The target is a cytochrome c domain-containing protein from an Acidobacteriota bacterium: MTNPLEGSEQARLAGAKLYARECASCHGPDGAGLGKAPRLNRHDVYNAPPGTLFWVLRNGSLRRGMPSFAHLPEPQRWQIVTYLRSLRSDDQPAR

The starting design is a 68-residue minibinder: SYDEEFYREVGEMVAERVVDEYPGPTLDEAADYARDMIRENMGDQSRRQFNLVFRFAIERYKEIMANQ

Predicted structure:
Amino acid sequence: MTNPLEGSEQARLAGAKLYARECASCHGPDGAGLGKAPRLNRHDVYNAPPGTLFWVLRNGSLRRGMPSFAHLPEPQRWQIVTYLRSLRSDDQPAR
Amino acid sequence: SYDEEFYREVGEMVAERVVDEYPGPTLDEAADYARDMIRENMGDQSRRQFNLVFRFAIERYKEIMANQ
């Protein structure tokens, strides 16, 4: 399963808005973390396969307190995935 | 390691979904359900990523069953 919106700047920008509305209250602004849920601006997240991120959004986890986002239209979930894969921190430079 | 933490989280979510949707499977049946779930939904992953998610899912499944 591949992201049909991969590389789209318009999808990234739309995803950023959706992230701010749907995700940031738990995962922090720009994926930086808020203590409720793990930060998302880390190497293993933004380099994760798009399908893996999409699955996590679709399913959520009741046991972990993360809601399912299956109610969002599929293109909006792909927009969030596009945004998440665009996140960066200083962990890309030579370690 | 920080390079594996996300894949551990995903694998644990897979195991938890298997337990919630398919109560009472044997370990072999749970492994098959987890493998199919990962393959059907996360098909663009590398072999390494697949193995990490699956291995963590099996670890979590065993942990859940030991505590029931």

The site is mostly helical. The target's Val45, Ala48, Pro49, Thr52, Leu53 and Trp55 form a largely nonpolar patch, flanked by Arg42, His43 and Asp44 at one end and by Asn59, Arg63 and Arg64 at the other. The binder lays the first of its three helices along this surface. All structures and binding outcomes here are computed predictions, not laboratory measurements. Each candidate is compared with its parent, the best design so far.

The first candidate carries Y7N/E16R, and the predicted effect on binding is strongly negative. In the parent, Tyr7 rests on the target's Pro49, while Glu16 lies against Arg63 and forms a salt bridge with Arg64. The candidate has no reliable bound structure. An arginine facing those arginines could be repelled, and asparagine offers less packing surface than tyrosine, but the two effects can't be separated.

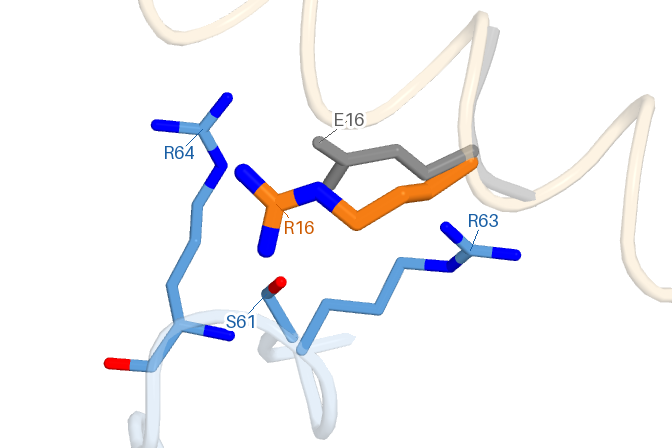
E16R, laid onto the parent's pose, with the old side chain in gray, the new one in orange, and the target's Ser61, Arg63 and Arg64 in blue. These views use one predicted model apiece and draw its polar contacts as dashes; the text goes by what most predictions agree on, which may be fewer bonds.

Predicted binding with R17D improves. Arg17, on the first helix, leans on the target's Asn59 and hydrogen-bonds to it, and Asp17 keeps the bond without the packing. A negative charge may simply suit this arginine-rich end of the site better. This candidate becomes the parent.

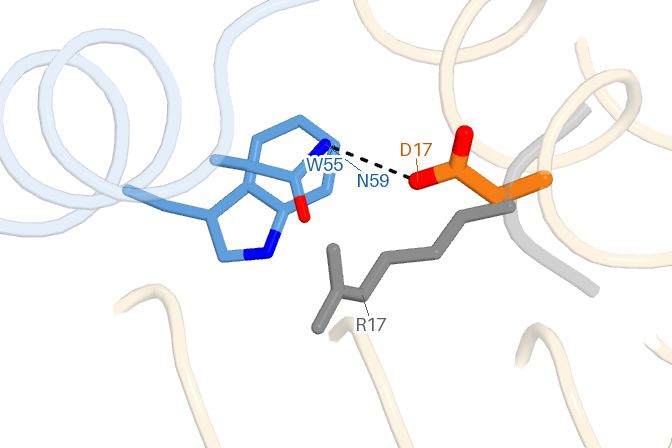
R17D beside the target's Trp55 and Asn59.

With D3Y/E16D, the modelled interaction is undermined. Tyr3 settles against the target's His43, which Asp3 only grazes. Asp16 still touches the target's Arg63 but loses the salt bridge to Arg64. That loss is a plausible cause, although the pair doesn't isolate it.

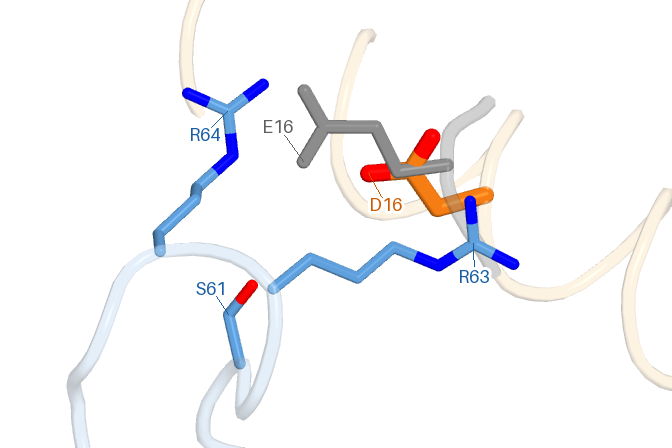
E16D with the target's Ser61, Arg63 and Arg64.

Should E9V be adopted, the target is expected to be held about equally tightly. Glu9 makes a salt bridge with the target's Arg42, whereas Val9 merely brushes Arg64. The bridge seems dispensable, perhaps because water competes well for these charges. The parent keeps Glu9.

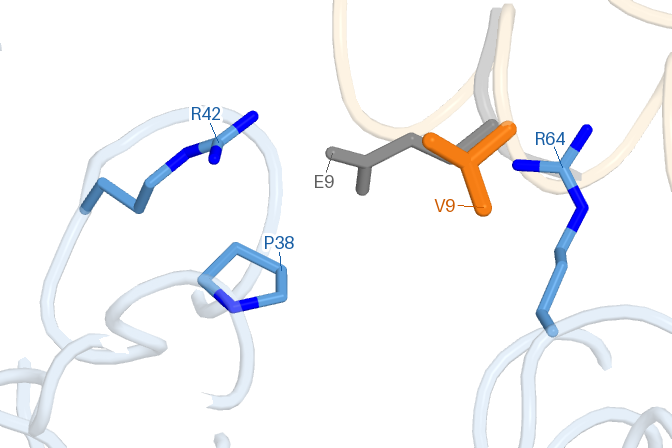
E9V among the target's Pro38, Arg42 and Arg64.

Once V14A is introduced, the design is predicted to be a weaker binder. Both side chains touch the target's Trp55, but alanine has less surface to offer the ring. The binder's Met13 also changes partners and its Tyr7 leaves the target's Pro49, suggesting that valine's bulk helps seat the whole helix.

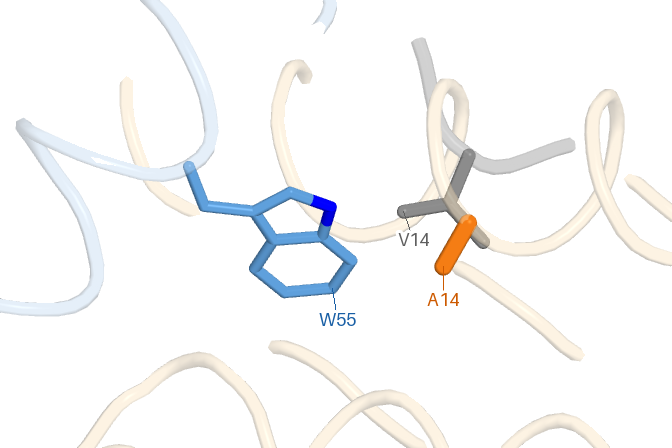
V14A next to the target's Trp55.

The computed effect of M37R is strongly negative. Met37 reaches from the binder's second helix to the target's Trp55, and with arginine there, the complex can't be placed with confidence. A likely reason is the cost of pushing a charge into nonpolar packing.

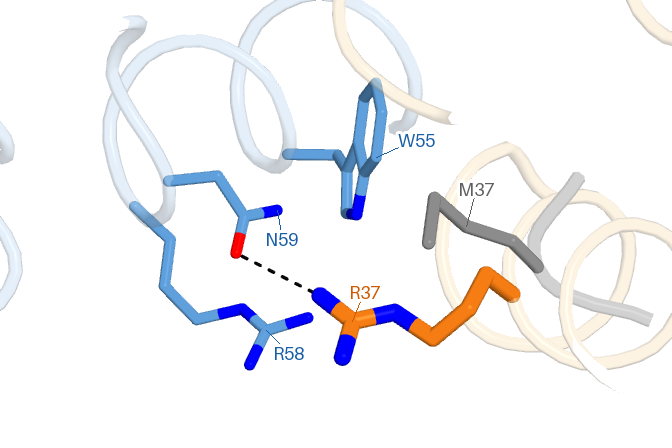
M37R with the target's Trp55, Arg58 and Asn59.

Modelled binding with M13S worsens sharply. The binder's Met13 stretches across the target's Trp55, Ser61 and Arg64, while the serine version finds no dependable binding position. Serine is probably too short and polar to fill that space.

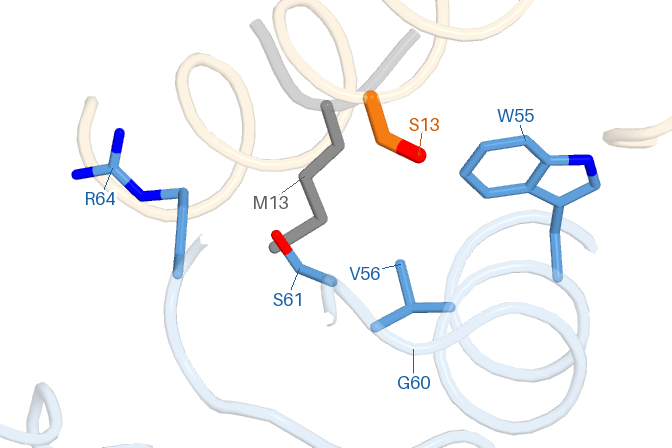
M13S amid the target's Trp55, Val56, Gly60, Ser61 and Arg64.

Due to D3H, the predicted interaction is reinforced. Asp3, in the loop before the first helix, hardly reaches the target's His43 and Asp44. His3 both packs against His43 and hydrogen-bonds to it, as a flat ring with polar nitrogens can. The parent now carries D3H/R17D.

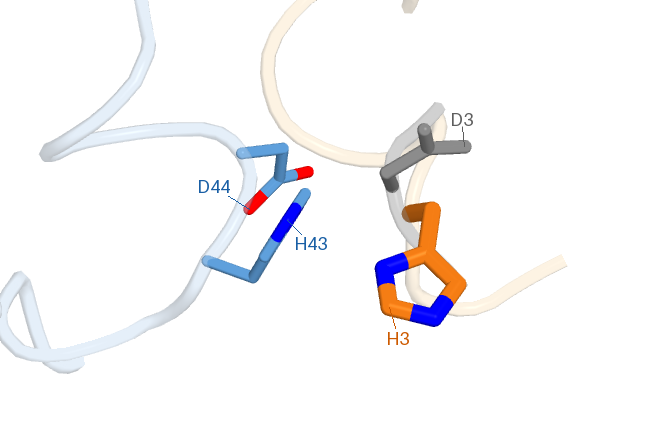
D3H near the target's His43 and Asp44.

Should E16D be adopted alone, the predicted hold on the target is far weaker. Again Asp16 stays against the target's Arg63 and gives up the salt bridge to Arg64. The charge is unchanged, so glutamate's extra carbon apparently supplies the necessary reach.

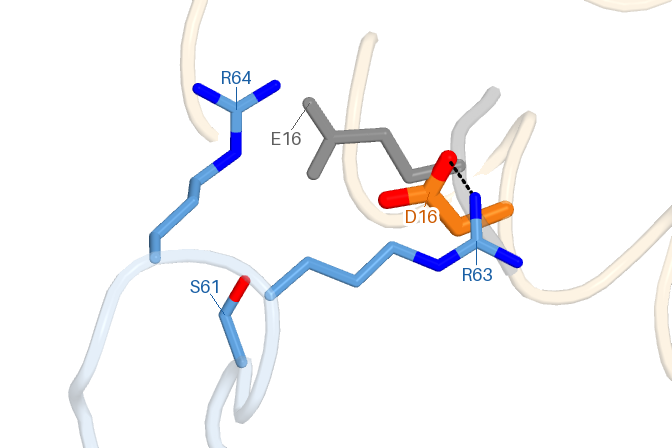
E16D facing the target's Ser61, Arg63 and Arg64.

Once F6L is in place, the design is expected to bind more weakly. The parent's Phe6 nestles among the target's Asp44, Val45, Ala48, Thr52, Leu53 and Val56. Leu6 retains only the packing and backbone hydrogen bond with Asp44. Being hydrophobic seems insufficient here without the ring's size and shape.

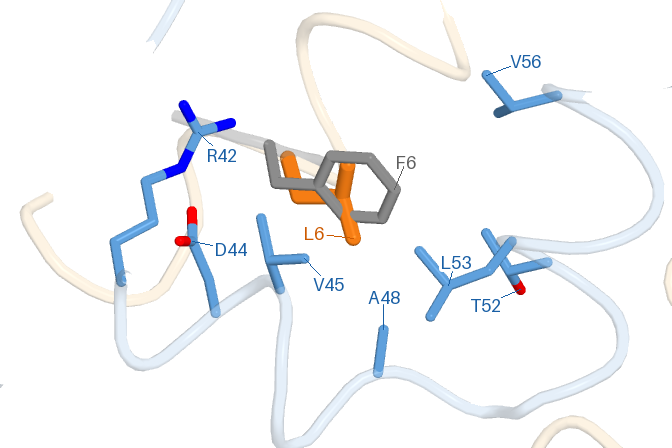
F6L with the target's Asp44, Val45, Ala48, Thr52, Leu53 and Val56.

The effect of V19Q on computed binding is negative. Valine and glutamine alike only skim the target's Arg63 from the first helix, so the contacts don't explain this result.

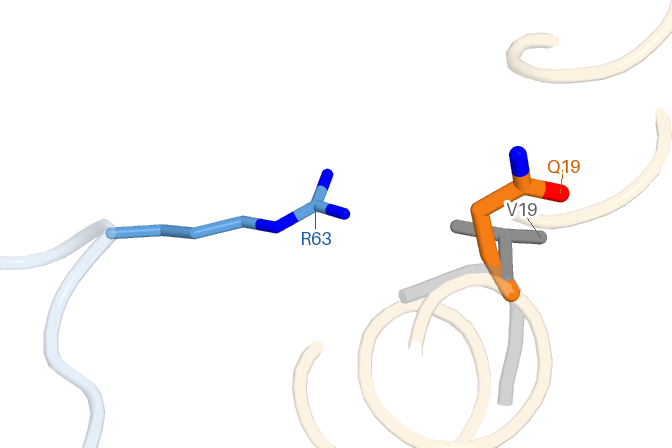
V19Q and the target's Arg63.

Binding with E12D is predicted to worsen. Asp12 keeps both the packing and the salt bridge that Glu12 makes with the target's Arg64. The shorter side chain might make them with poorer geometry, but the contacts themselves show no cause.

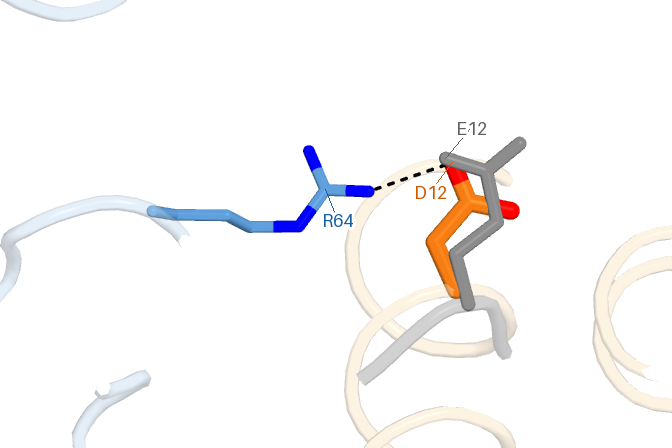
E12D beside the target's Arg64.

H3F undermines the modelled interaction. Phe3 still lies against the target's His43 but cannot hydrogen-bond to it. Farther away, the binder's Phe6 loses the target's Val56, and the binder's own Asp44 loses its hydrogen bond to the target's Gly51 backbone. Histidine's polar atoms appear to add something that a plain ring lacks.

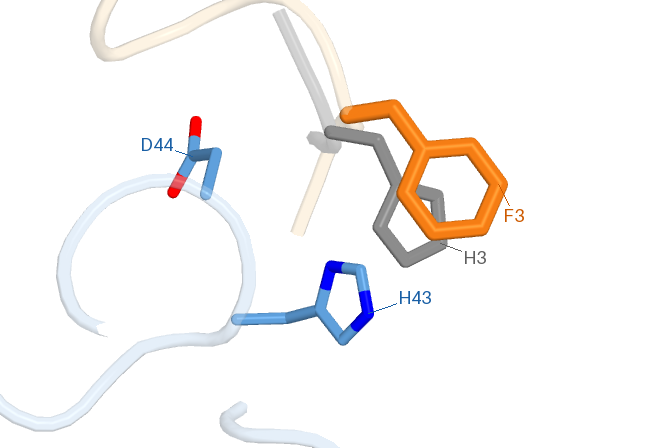
H3F near the target's His43 and Asp44.

With D17L, the target is expected to be held much more weakly. Leu17 forfeits the hydrogen bond to the target's Asn59 and scarcely touches it or Trp55. Along the binder's helix, Glu9 and Glu12 gain salt bridges to the target's Arg64 and Arg63, respectively, but Glu16 loses its bridge and Met13 loses some packing. The Asn59 bond, which both arginine and aspartate make, may help keep the helix aligned.

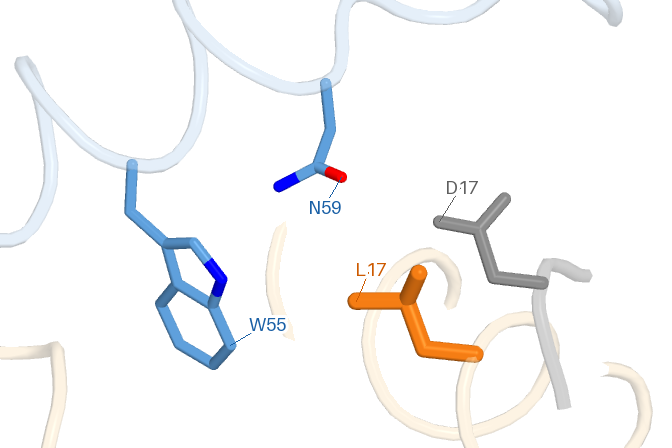
D17L with the target's Trp55 and Asn59.

Once M42E is introduced, the design becomes a weaker binder in the prediction. Met42, in the loop after the second helix, covers the target's Thr52 and Trp55. Glu42 abandons both for a backbone-to-backbone hydrogen bond with the target's Met1, and the binder's Phe6, Tyr7 and Asp44 lose contacts too. A carboxylate is probably a poor match for this nonpolar patch.

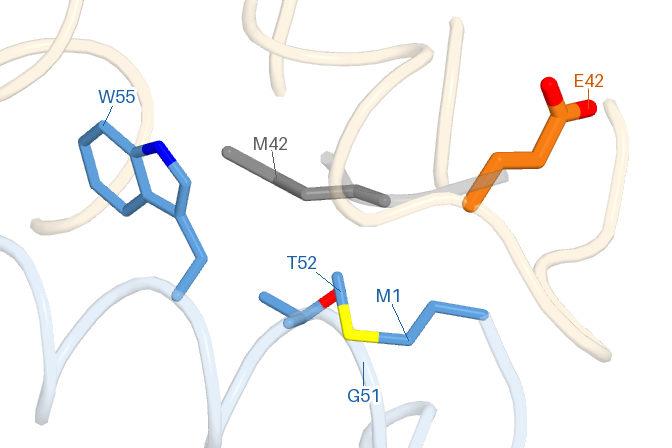
M42E among the target's Met1, Gly51, Thr52 and Trp55.

The predicted effect of V18I/G43P is positive. Neither Val18 nor Ile18 makes lasting contact with the target. In the binder's loop, Pro43 packs against the target's Met1, which Gly43 only brushes, while the binder's Met37 comes away from Trp55. Proline may stiffen the loop and isoleucine may improve internal packing, but neither can be credited alone. Both mutations are kept.

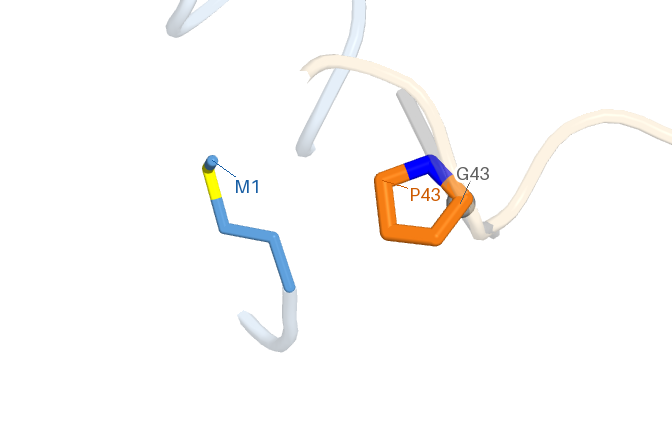
G43P next to the target's Met1.

The best design overall is therefore D3H/R17D/V18I/G43P, with a confidently modelled interface and far better predicted binding than the start: SYHEEFYREVGEMVAEDIVDEYPGPTLDEAADYARDMIRENMPDQSRRQFNLVFRFAIERYKEIMANQ

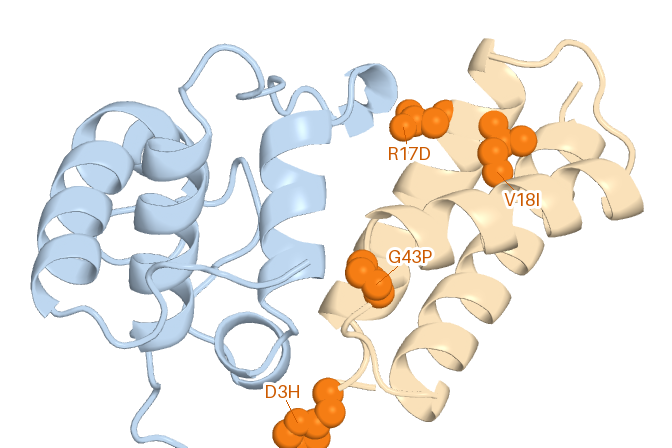
The final complex, with the target in pale blue, the binder in pale orange, and side chains that differ from the start as orange spheres.

For this target, the predictions favor a substantial nonpolar center. That means an aromatic ring at binder position 6, with Met13, Val14 and Met42 gathered around the target's Trp55. Toward the ends of the site they favor hydrogen bonds, from His3 to the target's His43 and from Asp17 to its Asn59. Facing the target's Arg64, they prefer full-length glutamates at position 12 and especially 16. Ile18 and Pro43 are favored as a pair, while position 9 tolerates valine.

The predictions argue against shrinking the central side chains, shortening those glutamates, or trading the hydrogen bonds at 3 and 17 for purely nonpolar residues. They also disfavor glutamine at 19 and, beside the target's Trp55, the charged replacements tried at binder positions 37 and 42.